The target is a phosphohydrolase from Thermoprotei.

Target sequence: MNRSNIETKLITTVKSLVKIIMGNDEAHGYPHIERVEKLALWIASHYENQVDKELLLISILLHDIGRFTPKANEVNHAVVSAEIAEKILRCLGYPEDRISLVKDIIKSHSYSLNIEPKNIEAKILSDADKLDALGAIGIARVFIHSARFNRSLIDSLNHFKEKIVKLPSLMYTEVARKEAMKRLKIVLDFIKSLEEELKFIGKIDKTKWT

Starting antibody Fv, numbered sequentially along each chain: VH: QVQLQQSGPELVRPGASVKMSCKASGYTFTNYFIHWVKQRPGQALEWIGMIEPKKGDETLNQKFRGKATLNVDKSSNTAYMQLSSLTSEDSAVYYCARMERTKMYWGQGTTLTVSS VL: DIQMTQSPASLSASVGETVTITCRASENIYPYLTWYQQKQGKSPQLLVYNANKLKEGVPSRFSGSGSGTQFSLKINSLQPEDFGGYFCQHNFGDTYTFGGGTKLEVK

Predicted structure:
Amino acid sequence: MNRSNIETKLITTVKSLVKIIMGNDEAHGYPHIERVEKLALWIASHYENQVDKELLLISILLHDIGRFTPKANEVNHAVVSAEIAEKILRCLGYPEDRISLVKDIIKSHSYSLNIEPKNIEAKILSDADKLDALGAIGIARVFIHSARFNRSLIDSLNHFKEKIVKLPSLMYTEVARKEAMKRLKIVLDFIKSLEEELKFIGKIDKTKWT
Amino acid sequence: QVQLQQSGPELVRPGASVKMSCKASGYTFTNYFIHWVKQRPGQALEWIGMIEPKKGDETLNQKFRGKATLNVDKSSNTAYMQLSSLTSEDSAVYYCARMERTKMYWGQGTTLTVSS
Amino acid sequence: DIQMTQSPASLSASVGETVTITCRASENIYPYLTWYQQKQGKSPQLLVYNANKLKEGVPSRFSGSGSGTQFSLKINSLQPEDFGGYFCQHNFGDTYTFGGGTKLEVK
């Protein structure tokens, strides 16, 4: 049995597991994983012969696997995801040194952990994940999340201003940063319109915005 | 070690064109944008533009549209900038650079003198 | 086009003094501002990115502040090596416009 066939089975198996576990939520489910995969592969296409595609794909598929677990309420979801990824990959016979790399890649994708990525795969995953939080898709994701977790319209607006608008400044690759700036323009236009509509109905004061 | 080696000084006449080079080493050339910056003696830095070597797509400061043209040669790992219709205002040091979030790599600069 | 207005253009100070250099953007650039130092005859060096993040290895006497349209670089307790040129640059959108620069000279 050749090694190429074994690796194909690994990726297919991991993808099937992730589809089942993550479900169909557009903000945080398998559709998000699918978009991040395509964005990451687009970024990776700019890095000839530097990107370990198997390592990258496995890390993308598993990077959010822990998000909907009870433990993610107490521990950062990237840490939980790395732990679950380790167990899945060990059961599937993935080499221990490669599993360690996957864990590091997953941990460094989370903004809130403040862990510097150590390789190009980690930078690509981090950038691709942030790209999916921007643009029209990013706007939709914020409100899908807010509806699920009872986050108000005002708190959603604050989330844009405190985090989302800064995401392009956190890009590691210039190609992703350039795309992020394009997507940011859509978000900024939306924020401006939302503020105008809220001021019109007296929900916020122009001079007291914080 | 990342290095950007720029071409030597240029002395040219008004109305001519000049092409200067920036040879990259110590990294995969197609992976990173190359920026170009102008600095007249004792004056501010001016951003000219940038080029994505993989695609060859340039983005220029509006001030330099029609003046500067950016190109790459992927086979030689070299970025080029051409300046046209030269005047004394084009006399300056020109830098190429990689401008990543927390890392900057600058060439040594190319001095251009436009003199009749 | 976003214009960057840097002030003062020239500044004389003594070793041990504290100085502040300011940069104003013509429109909101959020935290997308970078500060550089340039010694005479040398290429620029990164000091501060994202308005207030000090580059690793830059002395803590340097600090950046501001957001939106108003930004400052503060240098506490000037050292002899701090004299030279200082530039702000926005990196908001697809352009990278520099301010006019500040020449910091020993009094």

All structures and all changes in binding described here were computed, and none was checked by experiment.

The first design changed heavy lysine 54 to alanine and light proline 31 to phenylalanine. The lysine had engaged target Ser45, His46 and Glu48, while the proline grazed target Lys166. Predicted affinity was essentially unchanged, and neither mutation was kept. The new ring packed on target Val165 and Lys166, but the alanine gave up a hydrogen bond and a salt bridge, so gains and losses may have cancelled.

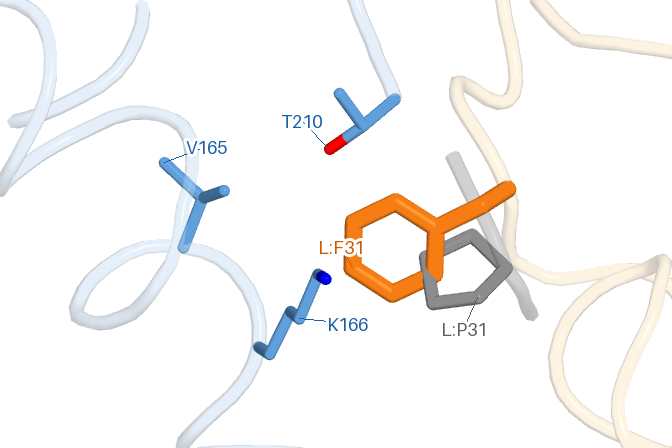
Light proline 31 to phenylalanine beside target Val165, Lys166 and Thr210, with old side chains gray, new ones orange and target residues blue. Here and below, any dashes link polar atoms that lie close in one sampled model; the discussion ignores those that don't recur across predictions.

The next design changed light tyrosine 30 to arginine, tyrosine 32 to lysine, asparagine 91 to aspartate and glycine 93 to asparagine. The tyrosines had covered a largely nonpolar target patch including Val165, Met181 and Leu188, and the other residues lay by target Arg177. The modelled interaction got much weaker. No reliable pose emerged, perhaps because charged side chains suited that patch poorly.

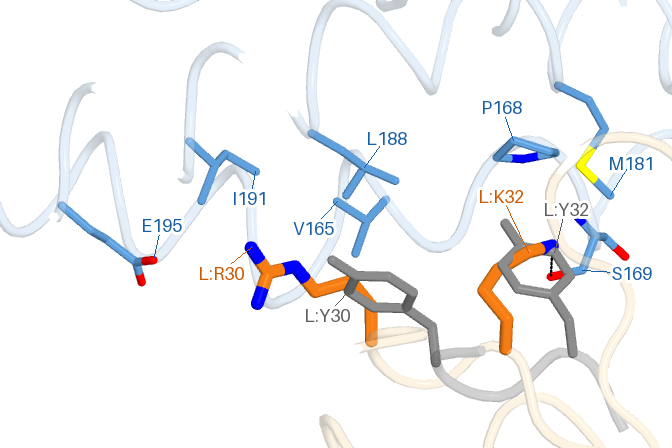
Light tyrosine 32 to lysine and tyrosine 30 to arginine near target Val165, Met181 and Leu188.

Light proline 31 to phenylalanine was then paired with light phenylalanine 92 to leucine. The original residues had brushed target Lys166 and packed on target Leu188, respectively. Predicted affinity held about level, so the starting antibody stayed. Leucine preserved the Leu188 contact and the new ring reached Val165, but losses elsewhere, including the salt bridge from heavy Arg101 to target Glu116, possibly offset this.

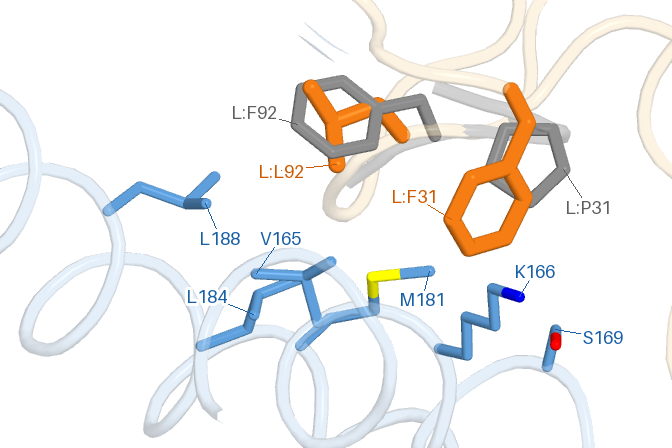
Light phenylalanine 92 to leucine and proline 31 to phenylalanine near target Val165, Lys166 and Leu188.

Another design combined heavy lysine 54 to alanine with light phenylalanine 92 to leucine, replacing the residues on target His46 and Leu188. The modelled interaction got stronger, making this the best design so far, and both mutations were carried forward. The leucine packed on target Met181, heavy Glu52 and Lys55 packed on His46, and heavy Thr59 hydrogen-bonded to target Lys178. The smaller side chains may have let their neighbours settle closer, though neither had brought a gain alongside light Phe31.

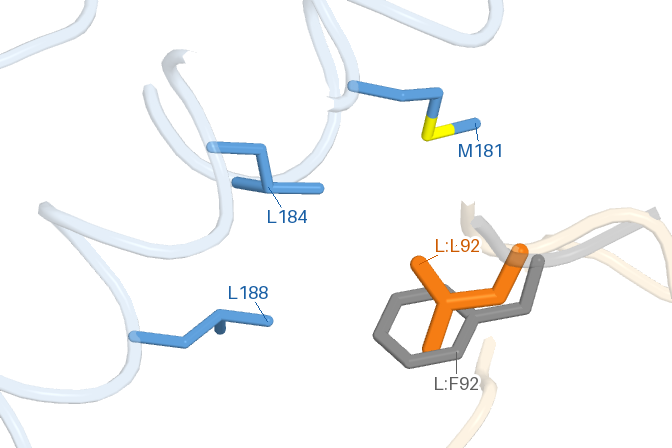
Light phenylalanine 92 to leucine beside target Met181, Leu184 and Leu188.

Heavy glutamate 52 to glutamine came next, with heavy methionine 99 to asparagine. The glutamate had hydrogen-bonded to target His46, and the methionine had skimmed target Glu174. Predicted affinity decreased sharply. Both replacements made only glancing contact, and the hydrogen bond was gone. Histidine may prefer a charged acceptor here, although the methionine's loss could also have mattered.

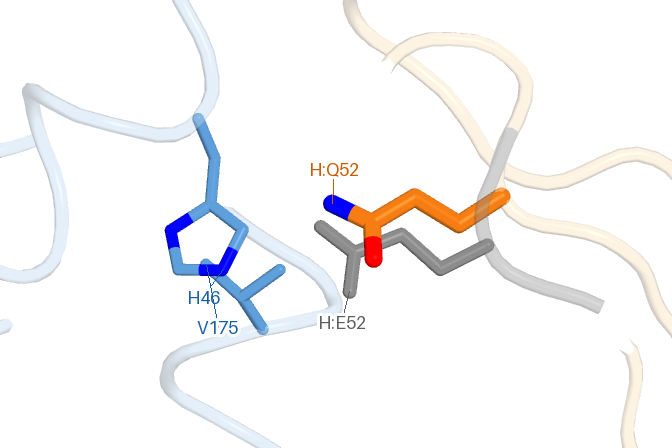
Heavy glutamate 52 to glutamine near target His46 and Val175.

The following design changed light asparagine 28 to aspartate and light tyrosine 96 to tryptophan. The asparagine had no stable contact, whereas the tyrosine hydrogen-bonded to target Arg177. The result was a far weaker modelled interaction. The pose shifted, the tryptophan held no lasting contact, and the aspartate only grazed target Met181 and Leu188. Removing the hydroxyl that met Arg177 was a plausible cause.

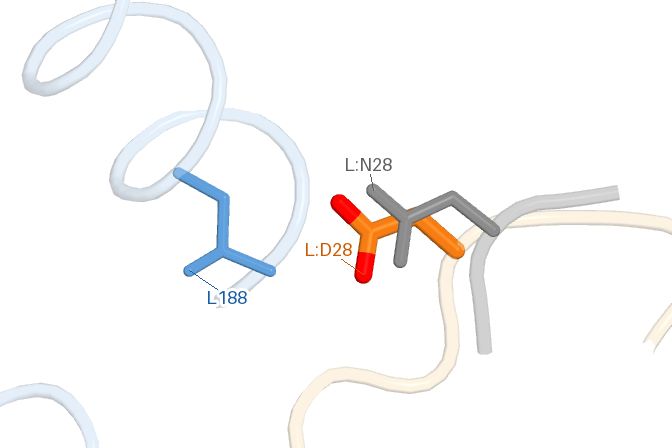
Light asparagine 28 to aspartate near target Leu188, with the old binder laid onto the new pose.

Heavy phenylalanine 33 to glutamine was tried with light asparagine 28 to histidine. The ring had packed on target Glu174, Val175 and Lys178, with its backbone hydrogen-bonded to Glu174; the asparagine was free of the target. Predicted affinity decreased greatly. The histidine reached target Trp209, but the glutamine retained only packing on Glu174, and heavy Glu52 left target His46. A flexible amide probably could not replace the ring's close fit.

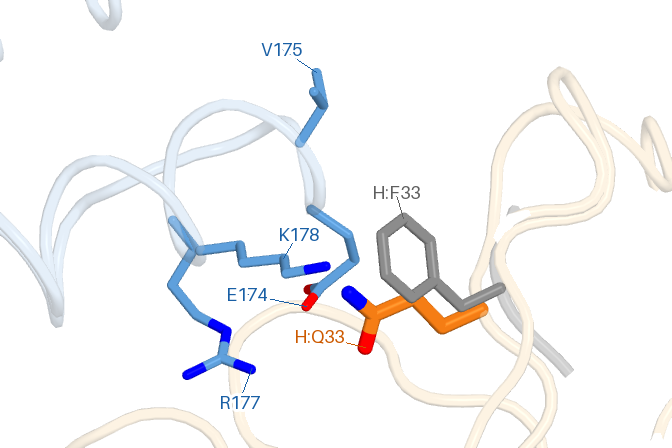
Heavy phenylalanine 33 to glutamine beside target Glu174, Val175, Arg177 and Lys178.

One design changed heavy asparagine 31 to tyrosine, phenylalanine 33 to asparagine and methionine 99 to lysine, plus light asparagine 50 to leucine. Heavy Asn31 had contacted target Tyr47 and Gln50, the other heavy residues lay at target Glu174, and light Asn50 hydrogen-bonded to the backbone of target Ser169. The modelled interaction got much weaker. Without a dependable pose, no single mutation could be blamed.

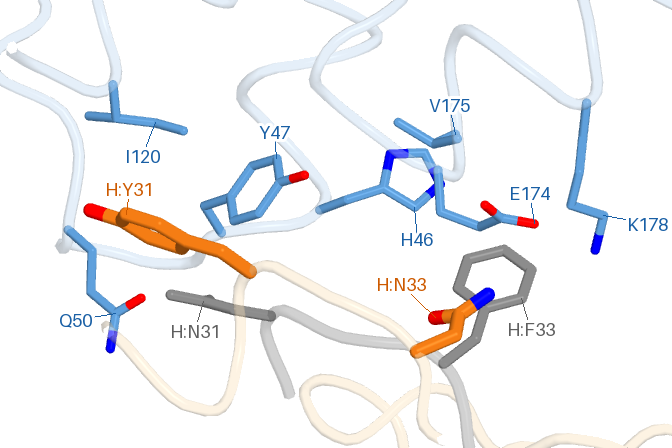
Heavy asparagine 31 to tyrosine and phenylalanine 33 to asparagine near target Tyr47, Gln50 and Glu174.

Next came heavy asparagine 31 to leucine and heavy histidine 35 to asparagine. These residues had hydrogen-bonded to target Gln50 and Glu174, respectively. There was a large decrease in predicted affinity. The pose was again uncertain, but leucine's side chain cannot hydrogen-bond, and the shorter asparagine may have fallen short of Glu174.

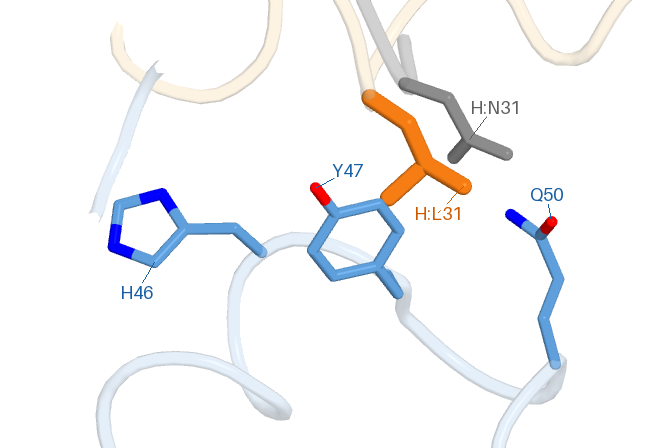
Heavy asparagine 31 to leucine near target His46, Tyr47 and Gln50, with the variant laid onto the earlier pose.

In the light chain, a further design changed asparagine 28 to histidine, proline 31 to valine, asparagine 50 to isoleucine and glycine 93 to alanine. Position 28 had no steady partner, the proline packed on target Lys166, Asn50 bonded to target Ser169, and the glycine skimmed target Arg177 and Met181. The modelled interaction got markedly weaker. Of the replacements, only isoleucine held contact, packing on Ser169. Hydrogen bonds to Ser169 and Arg177 were lost with little new packing to compensate, which may explain the decline.

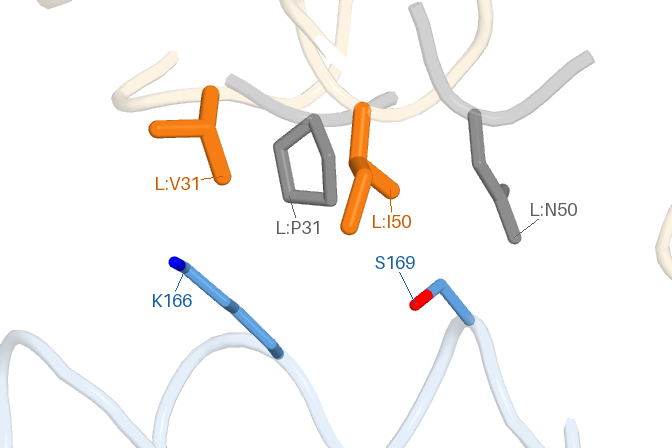
Light asparagine 50 to isoleucine and proline 31 to valine near target Lys166 and Ser169.

Light asparagine 50 to histidine and light glycine 93 to leucine revisited the bond to target Ser169 and the faint contact with target Arg177 and Met181. Predicted affinity hardly moved, and neither was retained. The histidine packed on Ser169, and the leucine on target Leu184, Lys185 and Leu188. This packing, with a new salt bridge from light Asp94 to Arg177, perhaps balanced the lost hydrogen bonds.

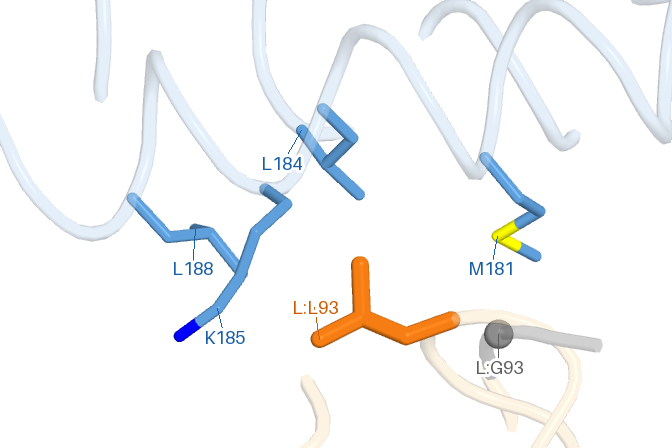
Light glycine 93 to leucine beside target Met181, Leu184, Lys185 and Leu188.

Heavy phenylalanine 33 to tryptophan was combined with heavy arginine 101 to leucine. The phenylalanine had rested on target Glu174, Val175 and Lys178, and the arginine on target Tyr172. Predicted affinity decreased steeply. The pose moved, leaving the tryptophan on Lys178 alone and the leucine away from Tyr172. The larger ring may not have fitted, though the arginine's removal could have contributed.

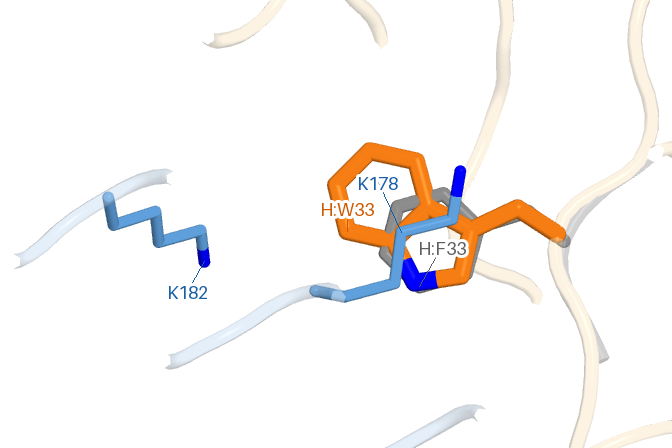
Heavy phenylalanine 33 to tryptophan near target Lys178 and Lys182, with the old binder laid onto the new pose.

A subsequent design changed light tyrosine 30 to tryptophan and light proline 31 to phenylalanine. Both old residues had packed on target Lys166. The modelled interaction got stronger, and both mutations entered the best design so far. The tryptophan spread over target Lys161, Val165, Leu188 and Ile191, and the phenylalanine over Val165, Lys166 and Ser169. Broader burial of nonpolar surface was the likely reason. Since Phe31 had brought no net gain in earlier pairings, the tryptophan or the combination probably mattered.

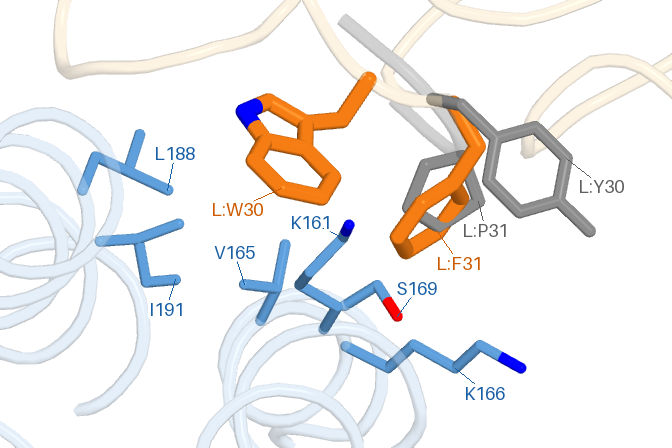
Light tyrosine 30 to tryptophan and proline 31 to phenylalanine near target Val165, Lys166, Leu188 and Ile191.

Heavy phenylalanine 33 to methionine was then paired with light tyrosine 32 to serine. The phenylalanine had sat at target Glu174, while the tyrosine bonded to the backbone of target Val165 and packed on Ser169, Met181 and Leu184. Predicted affinity decreased drastically. No trustworthy pose was found, possibly because each chain had lost an anchoring ring.

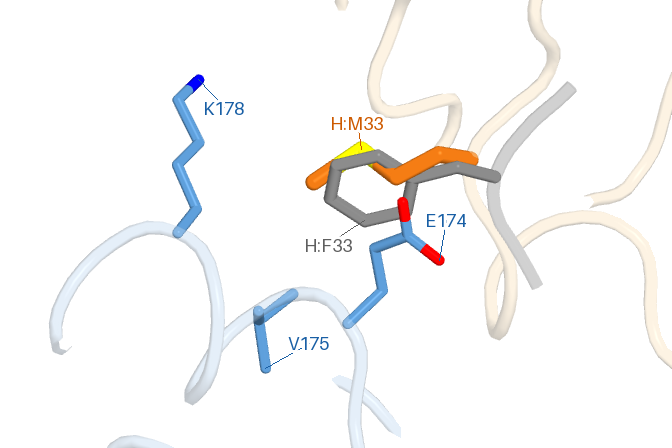
Heavy phenylalanine 33 to methionine beside target Glu174, Val175 and Lys178.

The next design changed heavy threonine 28 to isoleucine, heavy threonine 102 to glutamine, light asparagine 52 to aspartate and light asparagine 91 to leucine. Heavy Thr28 had grazed target Gln50, light Asn91 had bonded through its backbone to target Arg177, and the others had no steady contact. Predicted affinity increased, and all were kept. The isoleucine packed on Gln50, and the glutamine packed on target Ser169 and hydrogen-bonded to Arg177. The leucine preserved the backbone bond, while the aspartate stayed out of contact. Longer side chains probably closed gaps, although no mutation was tested alone.

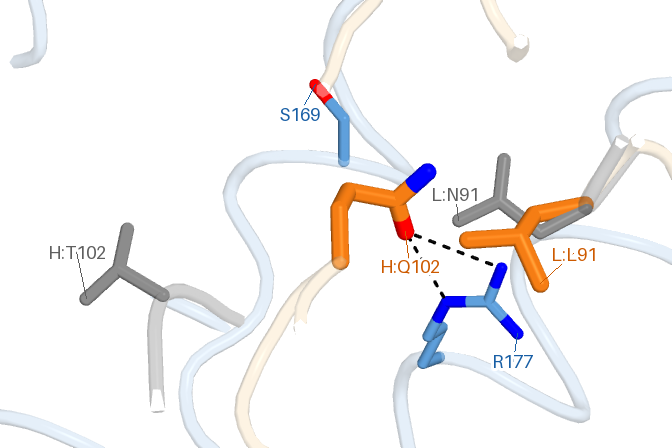
Light asparagine 91 to leucine and heavy threonine 102 to glutamine near target Ser169 and Arg177.

This was the best design overall, with a confidently modelled interface and a predicted affinity far above the starting antibody's. It carried heavy Ile28, Ala54 and Gln102, and light Trp30, Phe31, Asp52, Leu91 and Leu92.

Final sequence: VH: QVQLQQSGPELVRPGASVKMSCKASGYIFTNYFIHWVKQRPGQALEWIGMIEPAKGDETLNQKFRGKATLNVDKSSNTAYMQLSSLTSEDSAVYYCARMERQKMYWGQGTTLTVSS VL: DIQMTQSPASLSASVGETVTITCRASENIWFYLTWYQQKQGKSPQLLVYNADKLKEGVPSRFSGSGSGTQFSLKINSLQPEDFGGYFCQHLLGDTYTFGGGTKLEVK

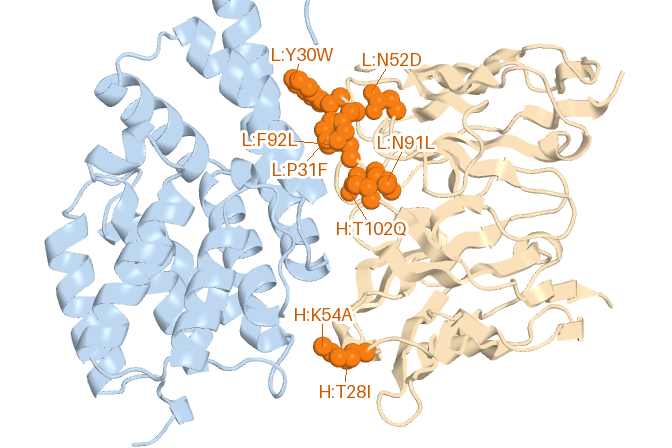
The final complex, with the target pale blue, the binder pale orange and the changed side chains as orange spheres.

The predictions favored large rings on the target patch around Val165, Met181 and Leu188: tryptophan at light 30, phenylalanine at light 31 and tyrosine at light 32, with leucine nearby at light 92. Around target Glu174 they favored phenylalanine at heavy 33 and histidine at heavy 35. Elsewhere they favored hydrogen-bonding partners: heavy Asn31 for target Gln50, heavy Glu52 for target His46, and light Tyr96 and heavy Gln102 for target Arg177. Although mutations were only tested in groups, the models argued against charged or small polar residues at light 30 and 32, replacing heavy Phe33, and giving up hydrogen bonds without new contacts in return.